The target is an ester cyclase from Chloroflexota.

Target sequence: MKALGQVIVAEFPDVHAAVQDLIADGDRVIERTQTSATHTGEFNGISPTGKQVGWTEIHIYRLEDGKIAEQWSEIDLLGLLVQLGAIPGP

Starting antibody Fv, numbered sequentially along each chain: VH: QVQLVQSGAEVKKPGSSVKVSCKASGGSFNNYGISWVRQAPGQGLEWMGGIIPALGSANYAQKFQGRVTITADESTSTAYMELSSLRSEDTAVYYCARGRIYRLEKGGIFGQTGDIWGQGTTVTVSS VL: QSALTQPASVSASPGQSITISCTGTSSDIGNYNYVSWYQQHPGKAPKLLIFDVSERPSGVSHRFSGSKSGNTASLTISGLQAEDEADYYCASLADGGKYVFGTGTKVTVL

Structure prediction before any mutation:
């Protein structure tokens, strides 16, 4: 079973993620990320549009020995789908 | 607006150490990484390592592993690079640079670039 | 990690366009979209021209543009001017969170 993040990487091969906020407290790391890509692959049943898209992500990592032991993630999928034309914008 | 101001030129003997400072003026290191890059006379730019202050950990180029220590103090917006066991080949201009942080897909690791650069610190190593 | 490969020098007359190549591997340019280009005049610190492969910071002339294909990034300078005579370096994030510079290109305006 693929995580949503793995699906996004596979369908947006030019994806890049710029960290906007990075907060560490104990063994937790929180990142807020602006992610950008070009819609060149099929995503969620939507044929490639060639559009430049961007969305935000928030991740919380719990680290053990410098490695991710647990991860909780929120991704602005709604914003992405609006940009792709799958859902009407505001 | 934001400027990185580095400590002054140093003349050092072989075998000693040097510690260069890099202070943000008109801004901070919040949500940025700090890289250290050197340039020997007539040579290109060489990344030595960097630190992401929020994480408190540094990452070093293999060539400098064991000789370089990079630290940061967020409360003073100042980063430091210390290079030990100096040799004549370490004669160079040493730059700090503040840059964007990126998440790399492999292993939950972060990297940083160099967007705004300090003025450079000349370190001369001679006997 | 080996330095990214750039031509040692490029020259052209004012008003012409030049392109500087920057070749790495799948460990850097090939797998990551975090290529930067820097301009360095003699005795000065490097100045950022391009980030994220093709993005210009505020205040950088539209004469500078960037792209990549496979393991090779390119910087194009159109409408070459005397002030463009400088050294140019590419750089890329790489595996392990490392940052790798290119070998540098001296641009001469004839």
């Amino acid at each position: 079973m693929k995580a949503l993040g793995q699906v996004i990487v596979a369908e947006f091969p030019d994806v890049h993620a710029a960290v906007q906020d990075l907060i560490a407290d104990g063994d937790r790391v929180i990142e807020r990320t602006q992610t950008s890509a070009t819609h060149t692959g099929e995503f969620n049943g939507i044929s490639p549009t060639g559009k430049q898209v961007g969305w935000t992500e928030i991740h919380i990592y719990r680290l053990e020995d410098g490695k991710i032991a647990e991860q909780w993630s929120e991704i602005d999928l709604l914003g992405l789908l609006v940009q792709l034309g799958a859902i009407p914008g505001p | 607006q934001v400027q990185l101001v580095q400590s002054g030129a140093e003349v050092k003997k072989p075998g000693s150490s040097v510690k260069v400072s890099c202070k943000a003026s008109g801004g901070s290191f919040n949500n940025y990484g700090i890289s250290w890059v050197r340039q020997a006379p007539g040579q290109g730019l060489e990344w030595m390592g960097g630190i992401i202050p929020a994480l408190g950990s540094a990452n070093y180029a293999q060539k400098f592993q064991g000789r370089v220590t990079i630290t940061a103090d967020e409360s003073t917006s100042t980063a430091y690079m210390e290079l030990s066991s100096l040799r004549s080949e370490d004669t160079a201009v040493y730059y700090c640079a503040r840059g964007r942080i990126y998440r790399l897909e492999k292993g939950g690791i972060f990297g940083q670039t160099g967007d705004i650069w300090g003025q450079g610190t000349t370190v001369t190593v001679s006997s | 990690q080996s330095a990214l490969t750039q031509p040692a020098s490029v020259s052209a007359s004012p008003g012409q366009s030049i392109t500087i190549s920057c070749t790495g591997t799948s460990s850097d340019i090939g797998n990551y979209n975090y290529v930067s280009w820097y301009q360095q005049h003699p005795g000065k610190a490097p100045k950022l021209l391009i980030f994220d492969v093709s993005e210009r910071p505020s205040g950088v002339s539209h004469r500078f543009s960037g792209s990549k294909s496979g393991n090779t990034a390119s910087l194009t300078i159109s409408g070459l001017q005397a002030e463009d005579e400088a050294d140019y370096y590419c750089a890329s994030l790489a595996d392990g969170g490392k940052y790798v510079f290119g070998t540098g290109t001296k641009v001469t305006v004839l």

All structures and effects described here are computed predictions, with no experimental confirmation.

## Step 1: Two heavy-chain loops and CDR-L1

Heavy-chain L55F/R103Y with light-chain Y34K severely compromises predicted affinity for the target. In the working design, still the starting antibody, heavy-chain L55 rests against target L22 and V29. Heavy-chain R103 forms salt bridges with target E31 and E57 and hydrogen-bonds to H59, while light-chain Y34 contacts target H16 and A17. The variant cannot be placed reliably. Losing the arginine's charge is a plausible cause, but the edits cannot be separated.

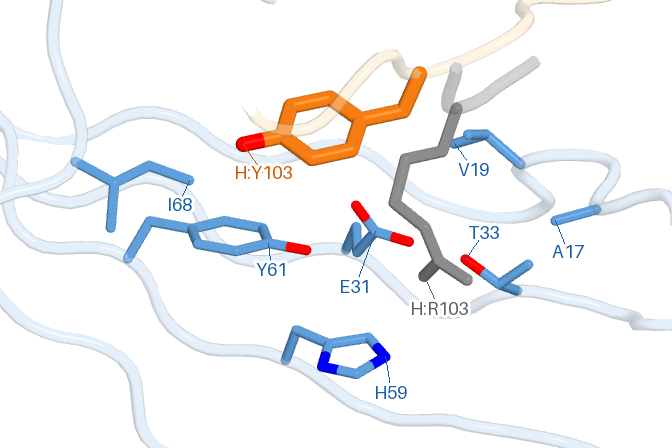
Heavy-chain R103Y overlaid on the earlier pose near target E31, H59 and Y61, with the old side chain gray, the new one orange and target residues blue. These views use one predicted model apiece and draw its polar contacts as dashes; the text goes by what most predictions agree on, which may be fewer bonds.

## Step 2: Proline in CDR-H3

Heavy-chain F110P is modeled next, and it appears to impair binding. The phenylalanine lies against target V19, L22 and E31, whereas the variant has no dependable pose. Proline restricts the backbone and removes its amide hydrogen, which may distort the loop.

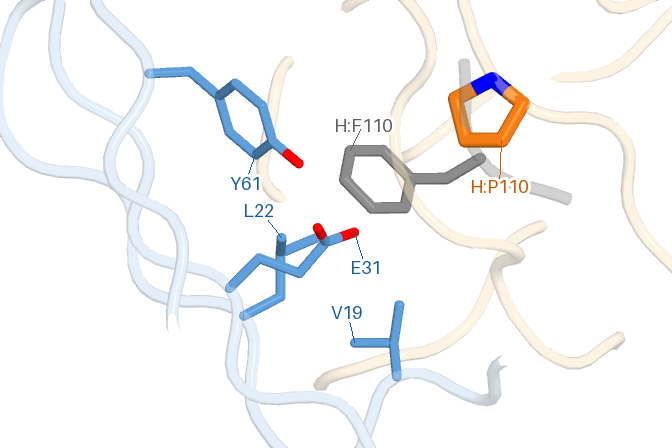
Heavy-chain F110P with target V19, L22, E31 and Y61.

## Step 3: Arginine in CDR-H1

For the heavy-chain N31R variant, predicted affinity stays level with the working design. The asparagine hydrogen-bonds to target D21 and to the backbone of Q20 and L22. Arginine gives up those bonds, keeps the packing against Q20 and D21, and forms a salt bridge with D21. The exchange seems roughly even, and N31 stays.

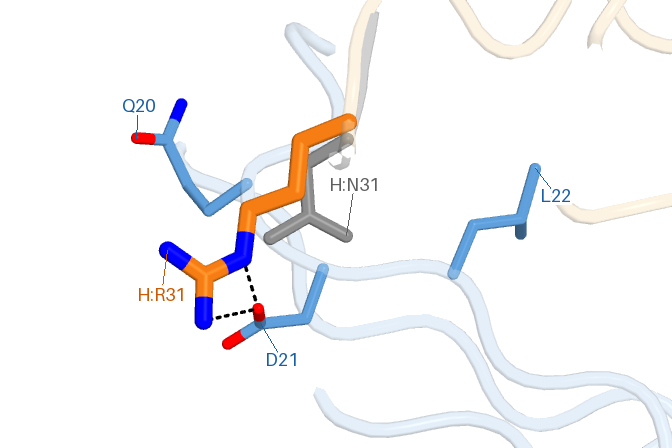
Heavy-chain N31R with target Q20, D21 and L22.

## Step 4: Leucine in CDR-L1

The light-chain N33L edit spares predicted affinity and is not adopted. The asparagine hydrogen-bonds to the backbone of target D14 and V15 and touches D14 and H16. Leucine, with no polar group, keeps only the contact with D14, suggesting that these hydrogen bonds contribute little on balance.

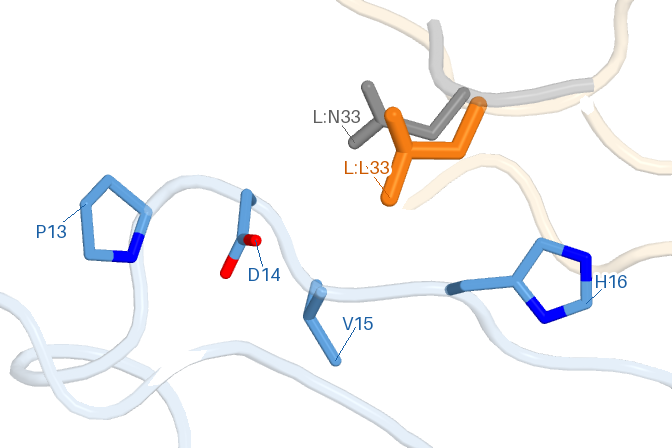
Light-chain N33L with target D14, V15 and H16.

## Step 5: Heavy-chain position 102

In the model, heavy-chain Y102L appears to weaken binding. The tyrosine in CDR-H3 covers target A17 and A18, and the variant's placement is uncertain. A broad, flat ring may fit over these small strand residues better than a branched leucine does.

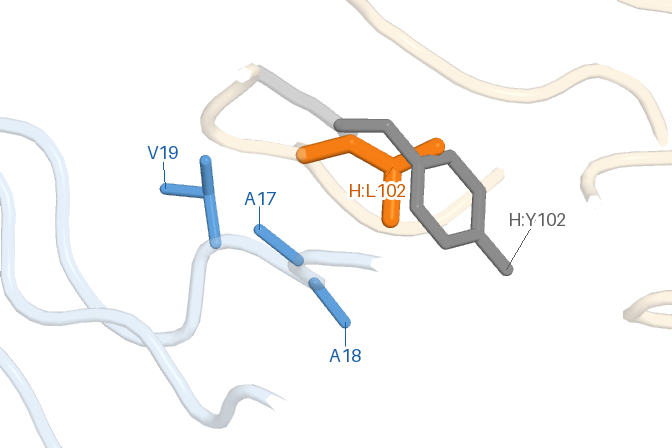
Heavy-chain Y102L overlaid on the earlier pose, with target A17, A18 and V19.

## Step 6: CDR-H2 and CDR-H3

For heavy-chain A54G/F110N, predicted affinity falls sharply. Heavy-chain A54 only grazes target L22 and A24, while F110 sits against target V19, L22 and E31. Both edits remove nonpolar surface near target L22, and glycine may loosen CDR-H2. Without a trustworthy pose, the cause remains open.

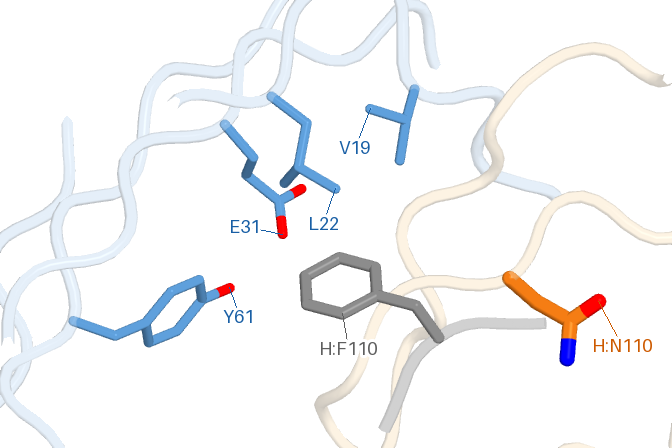
Heavy-chain F110N overlaid on the earlier pose, with target V19, L22, E31 and Y61.

## Step 7: All three heavy-chain loops

The heavy-chain N31Y/A54G/G108P combination compromises predicted affinity and leaves the pose unresolved. Tyrosine replaces the amide that bonds to target Q20, D21 and L22, and glycine removes a methyl group near target A24. Proline stiffens CDR-H3 where G108 brushes target I68. Any of these could contribute.

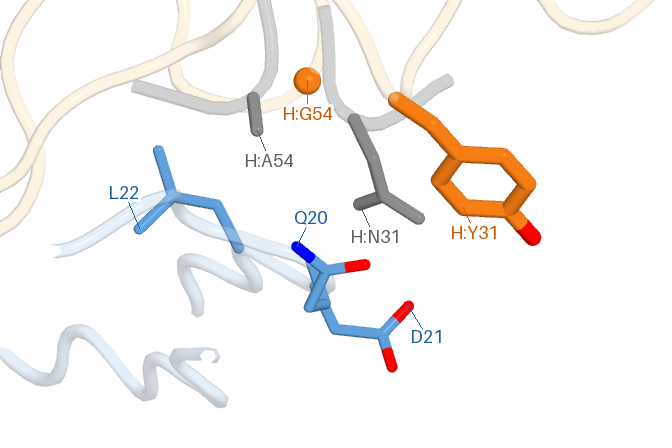
Heavy-chain N31Y/A54G overlaid on the earlier pose, with target Q20, D21 and L22.

## Step 8: Aspartate in CDR-H3

Modeling heavy-chain F110D appears to leave binding unaffected, and the working design is unchanged. Aspartate keeps none of the ring's steady contacts with target V19, L22 and E31. Instead, heavy-chain I109 reaches target L22, and heavy-chain Y102 and light-chain D52 gain interactions with target H16, while light-chain N33 releases target D14 and V15. This rearrangement may compensate, so loss of the ring alone is unlikely to explain steps 2 and 6.

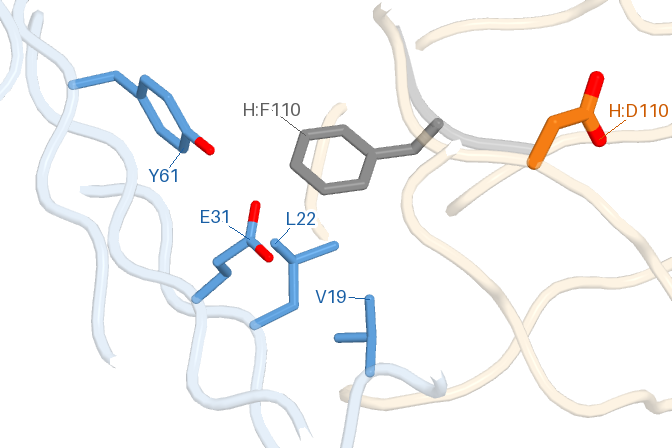
Heavy-chain F110D with target V19, L22, E31 and Y61.

## Step 9: Heavy-chain position 103

For the heavy-chain R103F variant, predicted affinity falls, and no convincing pose emerges. Phenylalanine could in principle preserve the backbone hydrogen bond with target A17, but it cannot pair with the carboxylates of target E31 and E57 or hydrogen-bond to H59. This isolated edit suggests that the acidic site needs a positive charge.

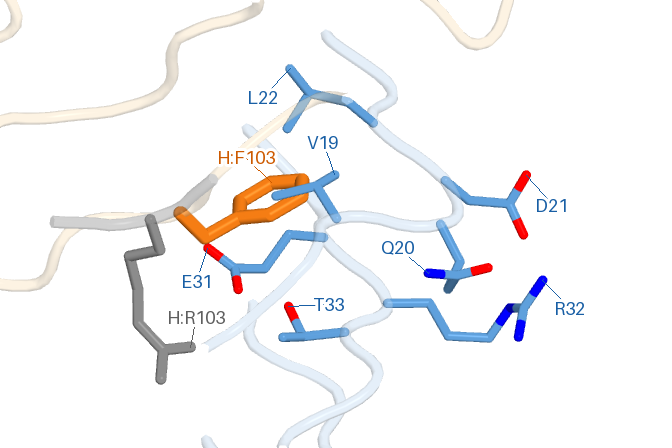
Heavy-chain R103F overlaid on the earlier pose, with target V19, L22, E31 and T33.

## Step 10: CDR-H3 and CDR-L1

Heavy-chain R103F/G108T with light-chain N33K reduces predicted affinity. The salt bridges to target E31 and E57 are again impossible. Threonine adds bulk near target I68, and lysine puts a charge near target D14, but no reliable pose shows what either does. R103F is detrimental alone and may account for the decline.

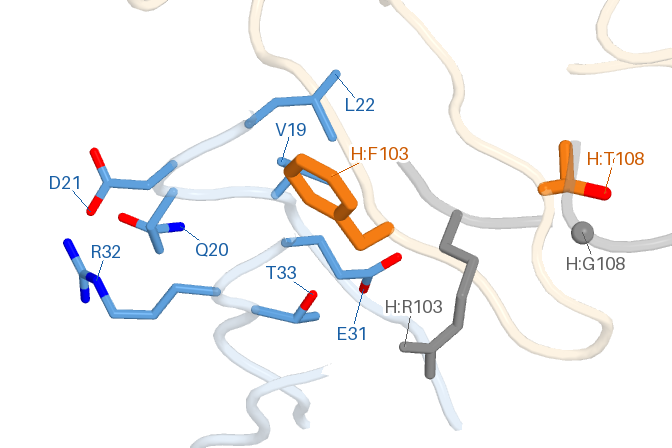
Heavy-chain R103F/G108T overlaid on the earlier pose, with target V19, L22, E31 and T33.

## Step 11: Two aliphatic side chains

Heavy-chain F110L with light-chain N33I is modeled here, and it appears to impair binding greatly. Leucine replaces the ring beside target V19 and L22, and isoleucine cannot hydrogen-bond to the backbone of target D14 and V15. The pose is undetermined. Each position has tolerated another substitution, so the old contacts do not explain so large a loss.

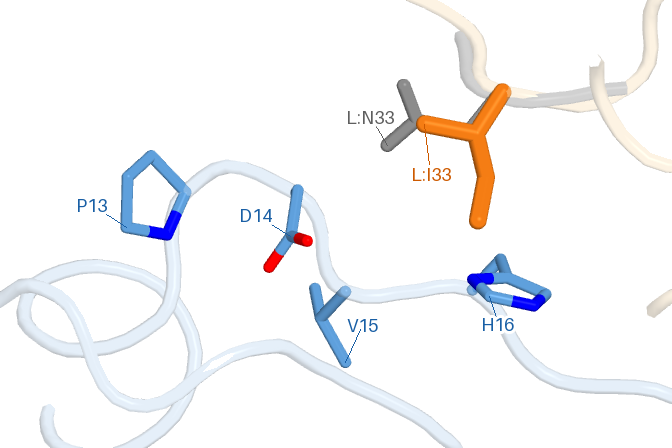
Light-chain N33I overlaid on the earlier pose, with target D14, V15 and H16.

## Step 12: Three CDR-H3 positions

For heavy-chain I101Q/G108R/F110Y, predicted affinity drops steeply, with no credible pose. Heavy-chain I101 pairs its backbone with target V19 and packs against that valine, a nonpolar fit that glutamine may match poorly. The other edits add a long, charged side chain near target I68 and a hydroxyl near target E31. Their separate effects are unknown.

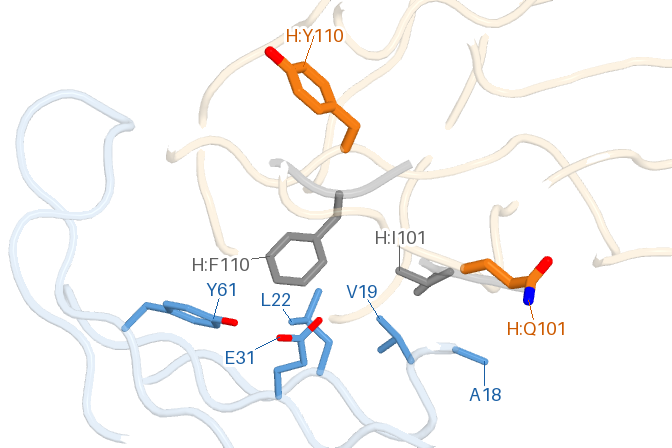
Heavy-chain F110Y/I101Q with target A18, V19, L22 and E31.

## Step 13: CDR-H1 and CDR-L1

Heavy-chain N31R with light-chain Y34E compromises predicted affinity, and the variant's position is uncertain. N31R is neutral alone, so suspicion falls on Y34E or the pairing. The tyrosine rests on target H16 and hydrogen-bonds to the backbone of A17. Glutamate removes that ring and introduces a charge that may be poorly accommodated.

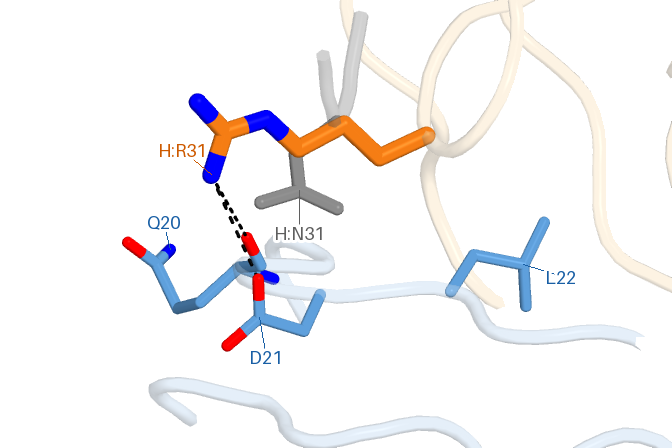
Heavy-chain N31R with target Q20, D21 and L22.

## Step 14: Heavy-chain position 106

The model for heavy-chain K106M points to enhanced binding. The lysine in CDR-H3 has no persistent contact with the target, whereas methionine packs against target H59. Its flexible, uncharged side chain probably settles against the histidine ring without the cost of burying a charge. K106M enters the working design.

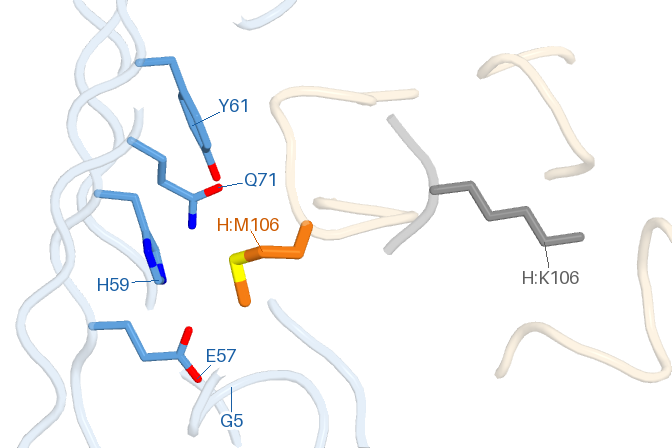
Heavy-chain K106M, with the old binder overlaid on the new pose, near target H59, Y61 and Q71.

## Step 15: Heavy-chain positions 54 and 109

For heavy-chain A54V/I109Y, predicted affinity rises above that of the working design. Valine packs against target L22 and I23, where alanine only skimmed the surface. Heavy-chain position 109 makes no stable contact before or after. Elsewhere, the backbone of heavy-chain G108 gains a hydrogen bond to target Y61, light-chain D52 gains one to target H16, and heavy-chain N31 stops packing against target Q20. Fuller nonpolar contact is a plausible explanation, though neither edit is isolated. Both are carried forward.

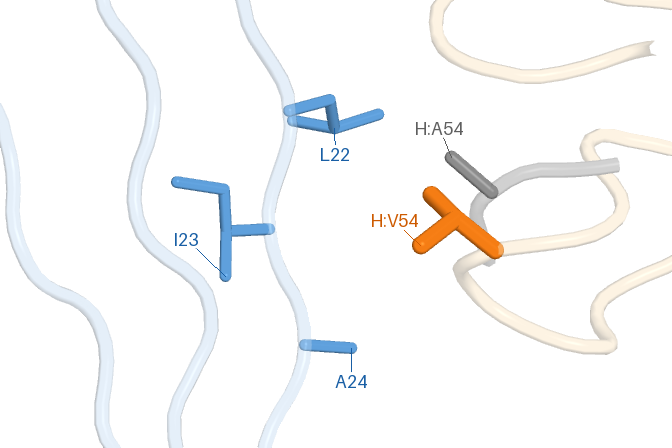
Heavy-chain A54V with target L22, I23 and A24.

## Step 16: Two threonines and an asparagine

Heavy-chain S28T/S57T with light-chain Y34N boosts predicted affinity, and all three edits are kept. Neither heavy-chain position steadily touches the target before or after. Light-chain N34 only grazes target H16, giving up the tyrosine's packing and its bond to target A17.

The gains appear in CDR-H3, where heavy-chain I101 reaches target L22, M106 meets target Y61 and Y109 settles on target V19. Heavy-chain F110 leaves target V19 and L22, and G108 loses its bond to target Y61. The benefit may come from this repacking, but it cannot be assigned to one edit.

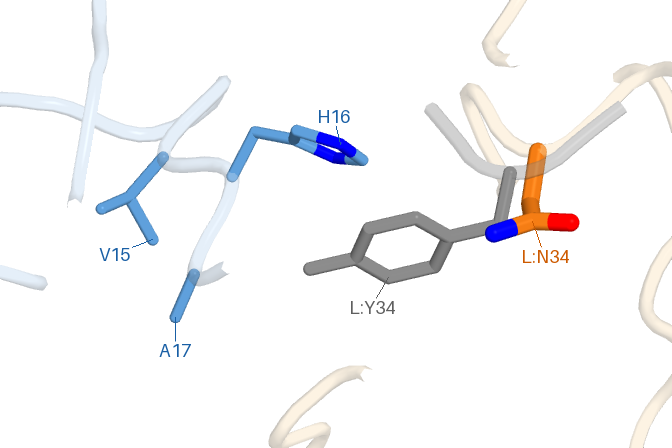
Light-chain Y34N with target V15, H16 and A17.

## The resulting design

The best design carries heavy-chain S28T/A54V/S57T/K106M/I109Y and light-chain Y34N. Its predicted binding is far better than that of the starting antibody, and its modeled interface is moderately confident.

Final sequence: VH: QVQLVQSGAEVKKPGSSVKVSCKASGGTFNNYGISWVRQAPGQGLEWMGGIIPVLGTANYAQKFQGRVTITADESTSTAYMELSSLRSEDTAVYYCARGRIYRLEMGGYFGQTGDIWGQGTTVTVSS VL: QSALTQPASVSASPGQSITISCTGTSSDIGNYNNVSWYQQHPGKAPKLLIFDVSERPSGVSHRFSGSKSGNTASLTISGLQAEDEADYYCASLADGGKYVFGTGTKVTVL

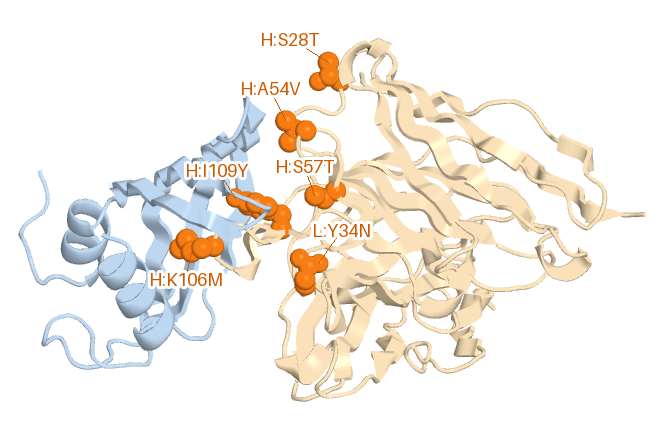
The final complex, with the target pale blue, the binder pale orange and side chains that differ from the start as orange spheres.

## What the target wants

The predictions favor a CDR-H3 that pairs with the target strand at A17 and V19 through the backbones of heavy-chain R103 and I101. Heavy-chain position 103 suits arginine, which reaches target E31, E57 and H59, and position 102 prefers tyrosine to leucine.

Nonpolar contact surrounds this core. Heavy-chain V54, L55 and I101 cover target L22 and its neighbors, and Y109 lies against target V19 and L22 while hydrogen-bonding to E31. Heavy-chain M106, the only gain traced to a single edit, packs against target H59, Y61 and Q71.

The edges appear more permissive. Heavy-chain position 31 accepts asparagine or arginine opposite target D21, and light-chain D52 supplies a polar partner for target H16. The side-chain contacts of light-chain N33 and Y34 and heavy-chain F110 seem dispensable, although the choice of replacement matters.

The predictions argue against aromatic residues at heavy-chain 103, leucine at 102 and proline at 110. Glycine at heavy-chain 54, substitutions at heavy-chain G108 and charged residues at light-chain 34 also warrant caution, although they appear only in combinations and their individual effects are unresolved.